Designing a nanobody against a RidA family protein

How can one binder suit both a greasy loop and a charged helix? This site on a RidA family protein from Actinomycetes sets the two side by side. Nonpolar groups benefit from leaving water, whereas charged groups and backbone amides pay for burial unless they find new partners.

Target sequence: MSVTLTNPAGMPTPIPLGLYKHVAVATGTRTVTLAGQVGWNSEGVLVSDTLGGQLVQSFRNVRTGLESVGATFDDLVRVTIYAARWSPDMTEEFDTAIADVRREMGWSPAPLALIGVDILYIPEIRVEVEATAVLP

Starting nanobody: QVQLVESGGALVQPGGSLRLSCAASGFDIRDASVRWYRQAPGKEREWVAGMIPAYNYESYEDSVKGRFTISRDDARNTVYLQMNSLKPEDTAVYYCNVFTEDLYWGQGTQVTVSS

A model of the two together, with the target as the first chain:
């Protein structure tokens, strides 16, 4: 695999440390993109009414999508997380969910954005995850 | 190993002041998101104040704005919560919380505001 993650000199320290790196450079011939993943399980059931629970399930769905084509989180080059009605008081819940993802599935610190939005597809959806990977 | 040690909790009269400290080791607070929480008996833990040192960003829960100030000493790797104009409703165990490479909590320090 040839995804290189770096924090170049002159850019701000990524905060929180270990969540993401600033730059990914990938060498490969196949781009893997996923539809935005939300907290629905394989039966179409929203697994939790919380941002944290939905975030963990969203990453399970990302993992499943990557595995279907022989990719893992180590092949990720970009992650974007949309959070409905985001507020700074949700940061602890977000961080807890990321810690849970790390324990369950591992974590690769691909470049990441967290973006607050008013609403996602329906109001009960609290988070949506976009992910892109590159394979040889 | 990451450790967080809170100190400074005490019994004070209404209108008094305290400064809480959260001494960190095992990571650099400049690389973290740092927060203070509190929990009164029988209540849910609630967020009080937060800081992202790298961005010089601070935020406060509405009921403490103007009374509490979060600050840091990078040389001592320590975060502070200066609490002024204390009220009985500020009585709680105060916790330091950080996210760096994982989520960490201190064990808390008791603040009691009582006549």
């Amino acid at each position: 695999m040839s995804v290189t993650l770096t924090n170049p000199a002159g850019m701000p320290t990524p905060i929180p440390l270990g969540l993401y790196k600033h730059v990914a450079v990938a060498t490969g011939t196949r781009t893997v993109t996923l539809a935005g993943q939300v907290g629905w399980n394989s039966e179409g059931v929203l697994v939790s009414d919380t941002l944290g629970g939905q975030l963990v399930q969203s990453f399970r769905n990302v993992r499943t999508g990557l595995e279907s084509v022989g990719a893992t989180f180590d092949d990720l080059v970009r992650v974007t997380i949309y959070a409905a009605r985001w507020s700074p008081d949700m940061t602890e819940e977000f961080d807890t969910a990321i810690a849970d993802v790390r324990r369950e599935m591992g974590w690769s610190p691909a470049p990441l954005a967290l973006i607050g939005v008013d609403i996602l597809y329906i109001p009960e959806i609290r988070v949506e995850v976009e992910a892109t990977a590159v394979l040889p | 190993q990451v450790q967080l040690v809170e100190s400074g909790g005490a019994l004070v009269q209404p209108g008094g002041s305290l400064r809480l400290s959260c001494a960190a080791s095992g990571f650099d607070i400049r690389d973290a998101s740092v927060r203070w929480y509190r929990q009164a008996p029988g209540k849910e833990r609630e967020w009080v104040a937060g800081m992202i040192p790298a961005y010089n960003y601070e935020s406060y829960e509405d009921s403490v704005k103007g009374r509490f100030t979060i600050s840091r000493d990078d040389a001592r790797n320590t975060v502070y919560l200066q609490m002024n104009s204390l009220k009985p409703e500020d009585t709680a165990v105060y916790y330091c919380n950080v996210f760096t490479e994982d989520l960490y909590w201190g064990q808390g320090t008791q603040v009691t505001v009582s006549s």

Every structure and effect on binding described here is computed, not measured. Numbering runs sequentially along each chain, without an antibody scheme. Mutations are always in the binder, whose recognition loops are CDR1, CDR2 and CDR3. Each variant is compared with the parent sequence, the best design up to that point. The starting nanobody has no reliably modelled position on the target.

1. What does T100S/D102E do in CDR3? Prediction: The complex is expected to be about as stable as before, so the parent sequence stays. Serine keeps the hydroxyl of Thr100, and glutamate carries the charge of Asp102 on a longer arm. Neither design settles into a dependable pose.

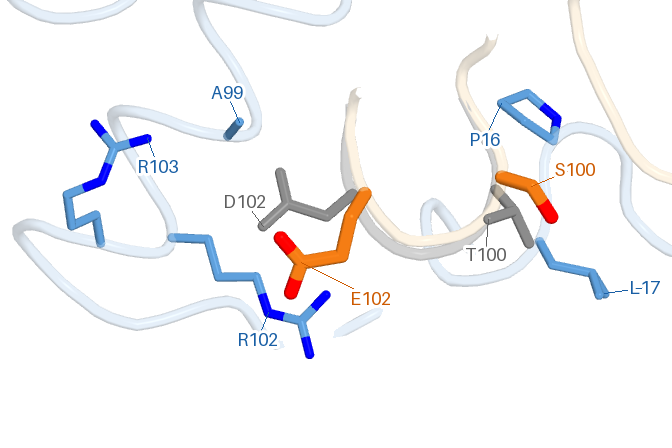
T100S/D102E, with old side chains in gray, new ones in orange, and target residues, including Leu17, Arg102 and Arg103, in blue. Dashes in these pictures mark polar contacts in a single prediction; some don't hold up in repeat predictions, and the text doesn't count them.

2. How does S33R/R35E fare in CDR1? Prediction: It is expected to hurt and is dropped. A small hydroxyl side chain becomes a long cation at 33, while the charge at 35 reverses. With no trustworthy pose before or after, contacts cannot explain the loss.

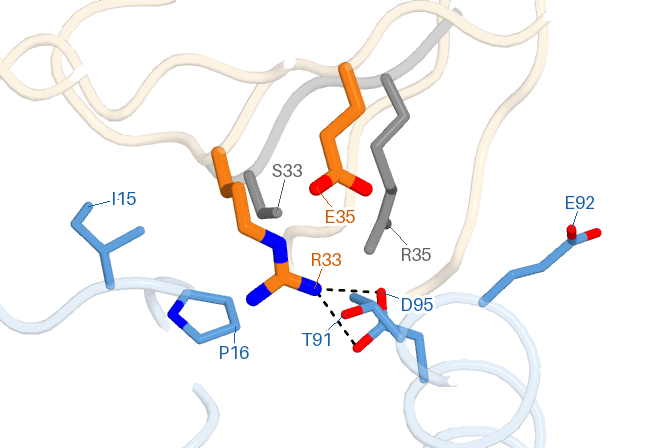
S33R/R35E with target Pro16, Glu92 and Asp95.

3. What follows from A32Q/E101S? Prediction: This pair is predicted to destabilize the complex. CDR1 gains a larger, polar side chain and CDR3 loses an acid. The binder's placement remains uncertain, and neither mutation is kept.

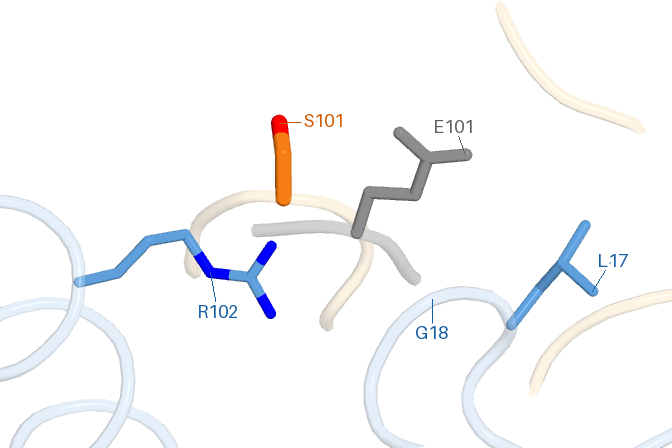
E101S with target Leu17, Gly18 and Arg102.

4. What is the effect of I29L/D31Y? Prediction: Little change in binding is expected, and the parent sequence stands. In CDR1, Ile29 becomes its isomer and Asp31 gives way to an aromatic ring. Removing that charge in this way does not yield a well-defined complex.

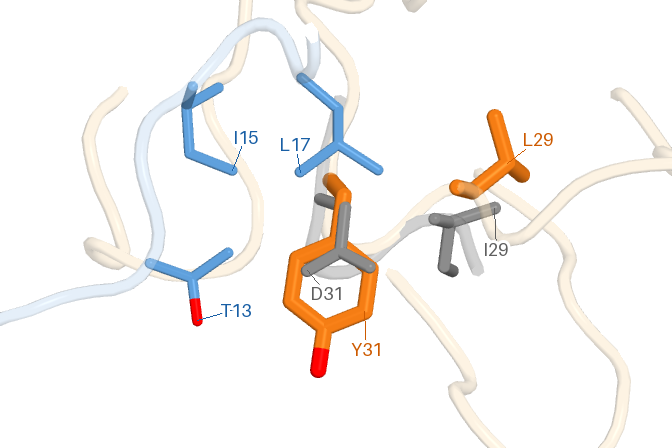
I29L/D31Y with target Thr13, Ile15 and Leu17.

5. How does Y55G/D102N/L103K compare? Prediction: The trio is expected to hurt and is set aside. CDR2 trades a ring for flexible glycine, and CDR3 becomes more positive while losing a hydrophobic side chain. No reliable structure shows which change matters.

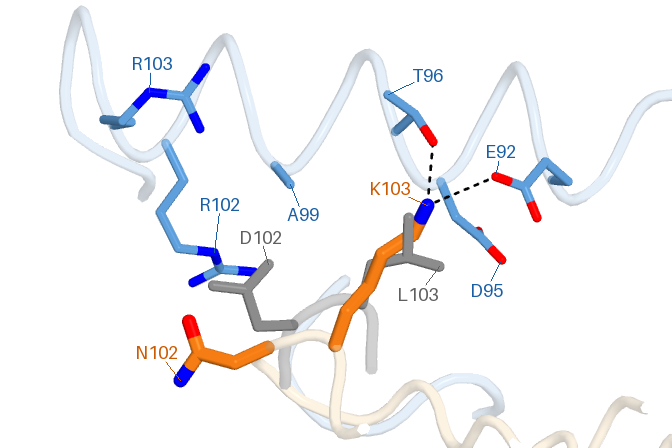
D102N/L103K with target Thr96, Ala99, Arg102 and Arg103.

6. What happens with I52V/F99D? Prediction: These mutations are predicted to destabilize the complex and are discarded. Valine trims CDR2 by one carbon, and aspartate replaces a CDR3 ring with a charge. Lost nonpolar surface may be the cost, but there is no credible pose to check this against.

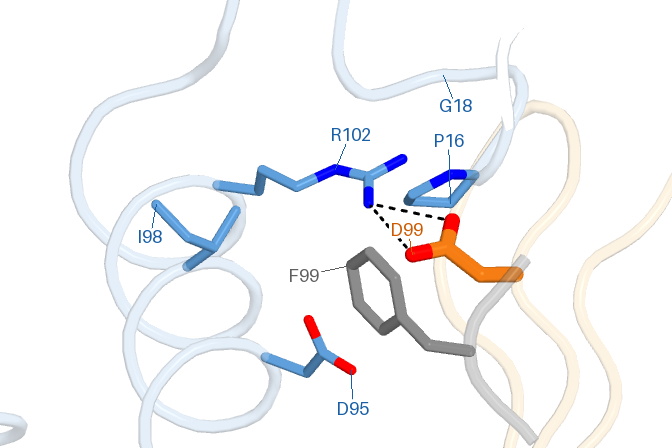
F99D with target Pro16, Asp95 and Ile98.

7. Does R35G/N97L help, hurt or neither? Prediction: It is expected to hurt, leaving the starting nanobody as the parent sequence. Arg35 in CDR1 loses its whole side chain, and Asn97 in CDR3 turns nonpolar. Again the pose is too uncertain to supply a reason.

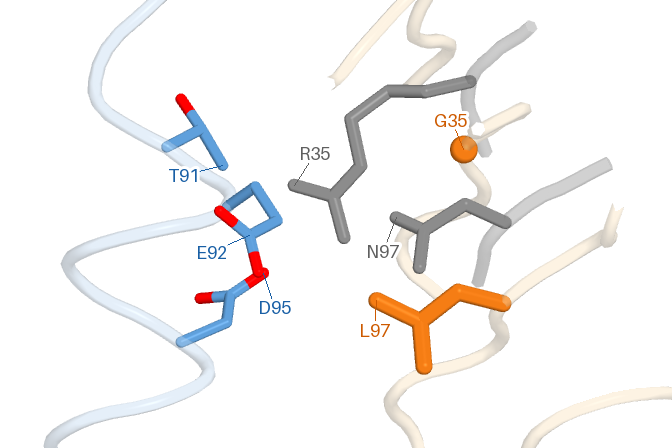
R35G/N97L with target Thr91, Glu92 and Asp95.

8. What does D31L/S33N do in CDR1? Prediction: It is predicted to stabilize the complex greatly, and this variant becomes the parent sequence. A defined pose appears where there was none. Binder Leu31 rests against Thr13, Ile15 and Leu17 of the target loop and makes a backbone-to-backbone hydrogen bond with Leu17. Binder Asn33 hydrogen-bonds to Asp95 on the target helix. The pair plausibly works by offering hydrocarbon to the loop and an amide donor to the acid, though neither mutation is tested alone.

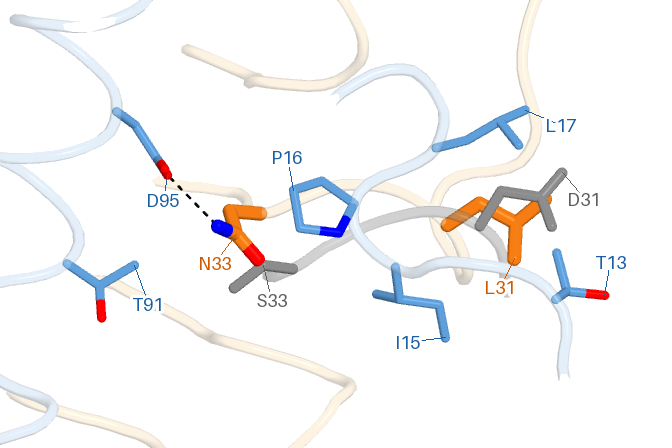
D31L/S33N with target Thr13, Ile15, Leu17 and Asp95.

9. What comes of N33T/E58I? Prediction: It is expected to hurt badly and is not kept. In the parent sequence, Asn33 bonds to target Asp95, while Glu58 in CDR2 has no consistent partner. The variant loses the defined pose. Short, branched threonine may fail to reach the acid as asparagine does, but Ile58 could also contribute.

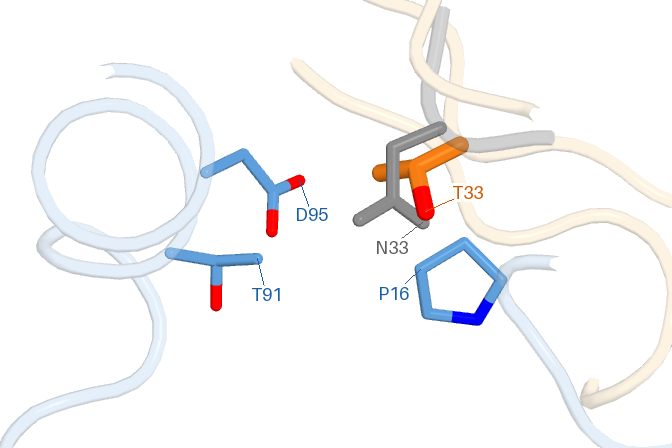
N33T with target Pro16, Thr91 and Asp95.

10. How does the complex respond to R35N/F99R? Prediction: Strong destabilization is predicted, so the parent sequence stays. Binder Arg35 lies against target Glu92 and forms a salt bridge with Asp95, and binder Phe99 nestles among target Pro16, Leu19, Asp95 and Ile98. With both replaced, the binder can no longer be placed reliably. Losing the ion pair and putting a charge in a largely nonpolar spot are both possible causes.

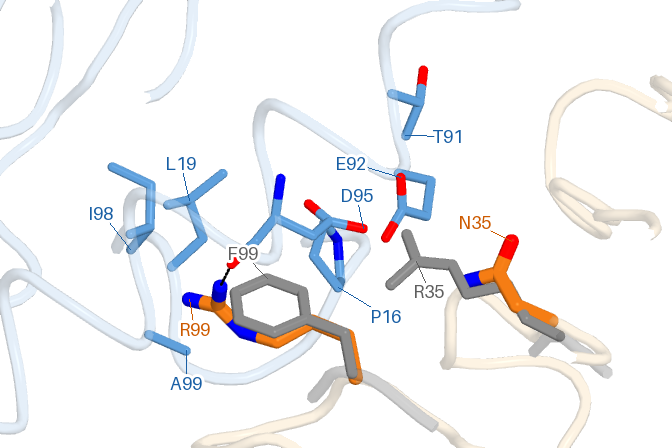
R35N/F99R with target Pro16, Glu92, Asp95 and Ile98.

11. What is the result of R30W/E58T? Prediction: The pair is expected to help, and both mutations are carried forward. Position 30 in CDR1 only grazes target Ile15, whether as arginine or tryptophan, and position 58 in CDR2 makes no lasting contact in either form. Two charges are removed, but the contacts do not account for the gain.

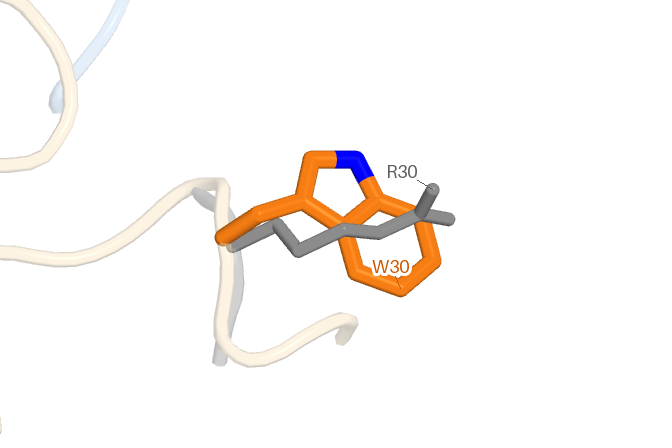
R30W, with no target residue near enough to be drawn.

12. How does F99K/T100M fare in CDR3? Prediction: It is predicted to destabilize the complex severely and is dropped. Binder Phe99 spans the target's loop and helix, while Thr100 brushes the loop from Pro16 to Leu19. No dependable pose survives their replacement. A flexible cation may be a poor substitute for the ring, or methionine may crowd the loop; this variant cannot separate the two.

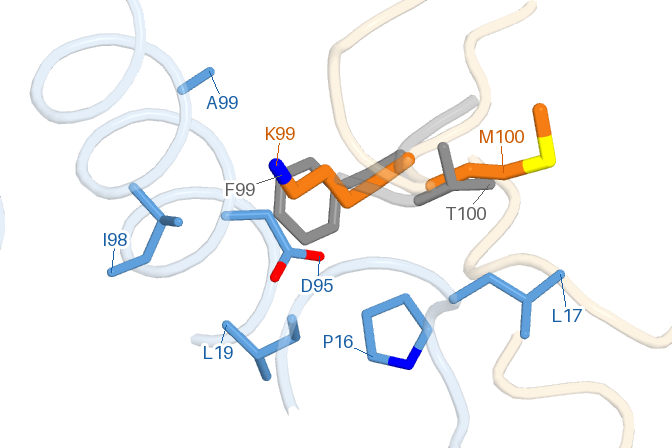
F99K/T100M with target Pro16, Leu17, Asp95 and Ile98.

13. What does R35F/F99K/T100S do? Prediction: Stability is expected to be roughly unchanged, and the parent sequence is retained. Phe35 gives up the salt bridge of Arg35 and lies across target Thr91, Glu92 and Asp95. Lys99 meets target Asp95 and Thr96, without the old ring's loop contacts, and Ser100 skims target Leu17 and Arg102. Binder Trp30 and Ser59 settle against target Ile15 and Asp89, respectively. Meanwhile, binder Asp102 loses target Arg102 and its salt bridge to Arg103, and binder Leu103 leaves target Thr96. Gains and losses may cancel, and Lys99 appears tolerable in this company.

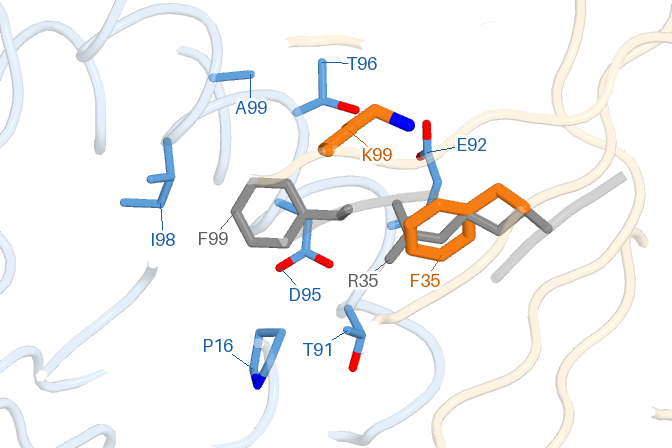
R35F/F99K with target Thr91, Glu92, Asp95 and Thr96.

14. What happens with A32G/R35F/T100S? Prediction: This combination is predicted to stabilize the complex and becomes the parent sequence. Gly32 lightly touches target Ile15 and Pro16, where Ala32 had no persistent contact. Phe35 again trades the salt bridge for packing along target Thr91, Glu92 and Asp95. Position 100, formerly brushing the loop, now has a backbone hydrogen bond with target Arg102. Binder Phe99 shifts from target Leu19 to Ala99 and Arg102, and binder Ser59 reaches target Asp89, while binder Leu31 and Glu101 lose target Thr13 and Gly18, respectively. A closer fit to the helix may explain the gain. Only Gly32 and the retained Phe99 distinguish this from variant 13, so either or both could make the difference.

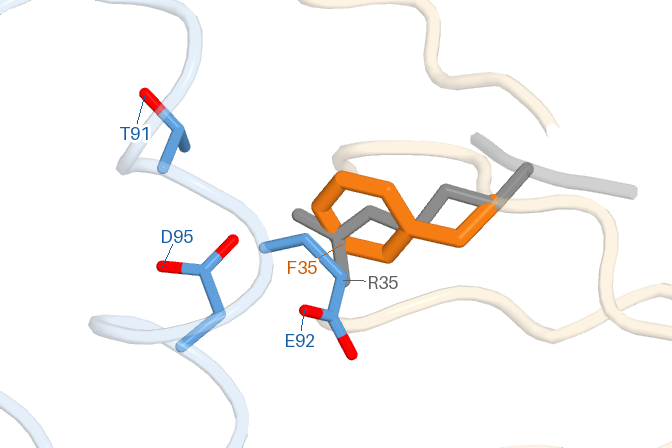
R35F with target Thr91, Glu92 and Asp95.

15. What follows from I29L/L31F/N33L in CDR1? Prediction: It is expected to hurt greatly and is discarded. In the parent sequence, Ile29 has no regular partner, Leu31 fits against target Ile15 and Leu17, and Asn33 bonds to target Asp95. The variant has no clear pose. A leucine side chain at 33 cannot donate that hydrogen bond, and a ring at 31 may fit the loop poorly, but the blame cannot be divided.

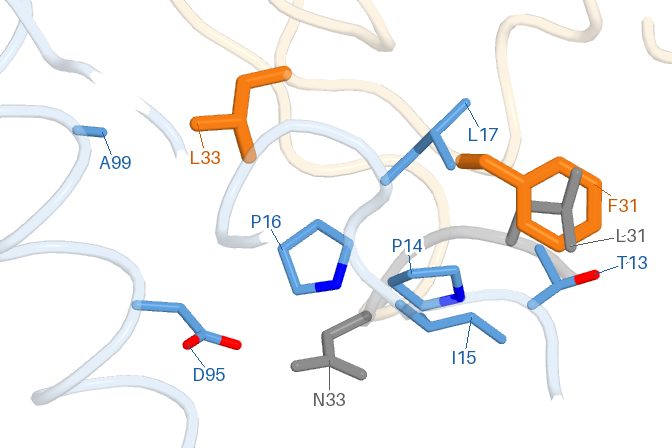
L31F/N33L with target Ile15, Leu17 and Asp95.

16. How does F35L/E101G compare? Prediction: The pair is predicted to destabilize the complex sharply, and neither mutation is kept. Binder Phe35 covers target Thr91, Glu92 and Asp95, while Glu101 leans on target Leu17 and has backbone hydrogen bonds with it and with target Arg102. After mutation, the placement becomes uncertain. Leucine lacks the ring's flat face, and glycine, although able to make backbone bonds, may leave CDR3 too flexible to hold them.

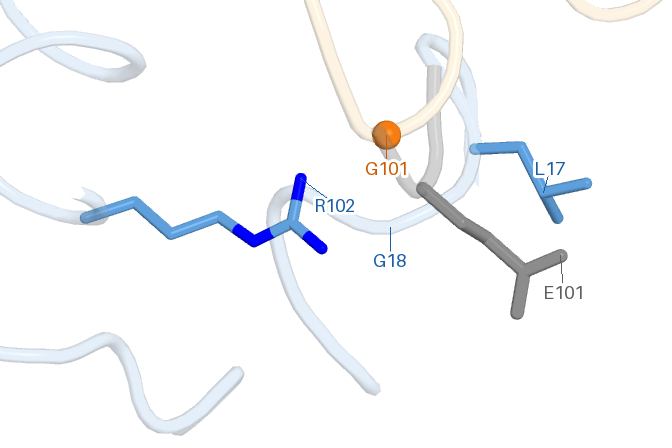
E101G with target Leu17, Gly18 and Arg102.

17. What is the effect of F99W/S100Q/D102W in CDR3? Prediction: These mutations are expected to hurt a great deal, so the parent sequence stands. Trp99 keeps target Pro16, Asp95 and Ile98 and adds Leu19, but loses Ala99 and Arg102. Gln100 rests on target Leu17 and lacks the backbone bond to target Arg102, which Trp102 contacts more fully than Asp102 did. Binder Pro53 gains target Ile15, and binder Leu103 loses target Ala99. The added bulk may displace CDR3 from its seat on the helix.

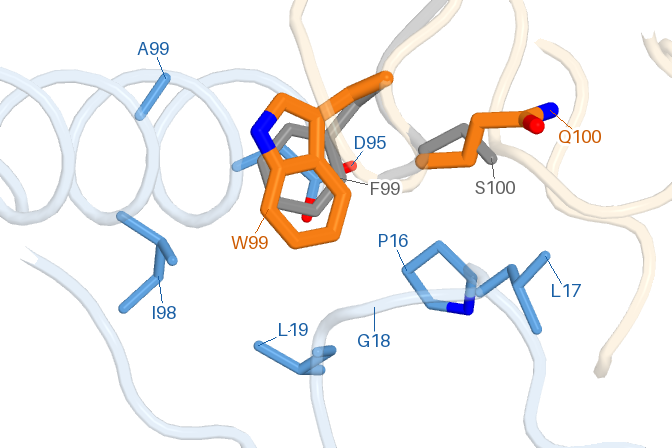
F99W/S100Q with target Pro16, Leu17, Leu19 and Ile98.

The best design overall is variant 14, which carries R30W/D31L/A32G/S33N/R35F/E58T/T100S, accumulated from variants 8, 11 and 14. It is predicted to form a far more stable complex than the starting nanobody, with a confidently modelled interface.

Final sequence: QVQLVESGGALVQPGGSLRLSCAASGFDIWLGNVFWYRQAPGKEREWVAGMIPAYNYTSYEDSVKGRFTISRDDARNTVYLQMNSLKPEDTAVYYCNVFSEDLYWGQGTQVTVSS

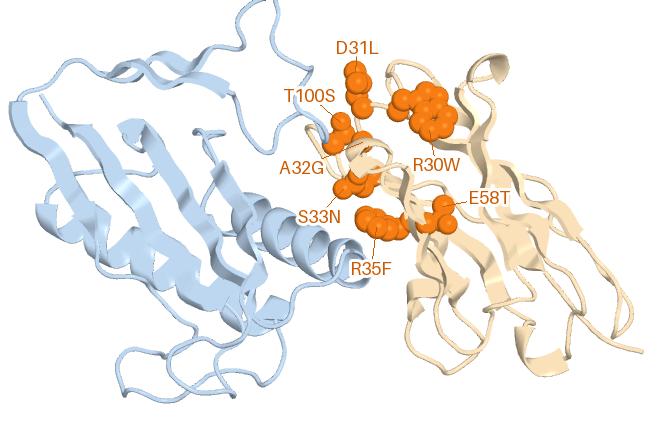
The whole final complex, with the target in pale blue, the binder in pale orange and side chains that differ from the start as orange spheres.

What does this target want from a binder? At the target loop, the predictions favor nonpolar packing together with backbone pairing. Binder Leu31 supplies an aliphatic side chain for target Ile15 and Leu17, and both it and binder Glu101 bond to the backbone of Leu17.

At the helix, they favor an amide at binder position 33 for target Asp95 and a flat ring at 35 across target Thr91, Glu92 and Asp95, so an acidic surface need not be met with a positive charge. Unchanged residues complete this face: framework Tyr37 and Trp47 meet target Glu92, and CDR2 Tyr57 hydrogen-bonds to target Asp89. In CDR3, the favored arrangement has Phe99 linking target Pro16 to the helix around Ile98, beside a small Ser100 with its backbone bond to target Arg102. Trp30 and Thr58 are favored as a pair, without a clear structural reason.

The predictions argue against replacing Asn33, putting glycine, asparagine, glutamate or leucine at 35, shrinking Glu101, or enlarging several CDR3 side chains at once. Variants with a charge at 99 at best break even. Each of these cautions comes from mutations made together, so none establishes the effect of a single substitution.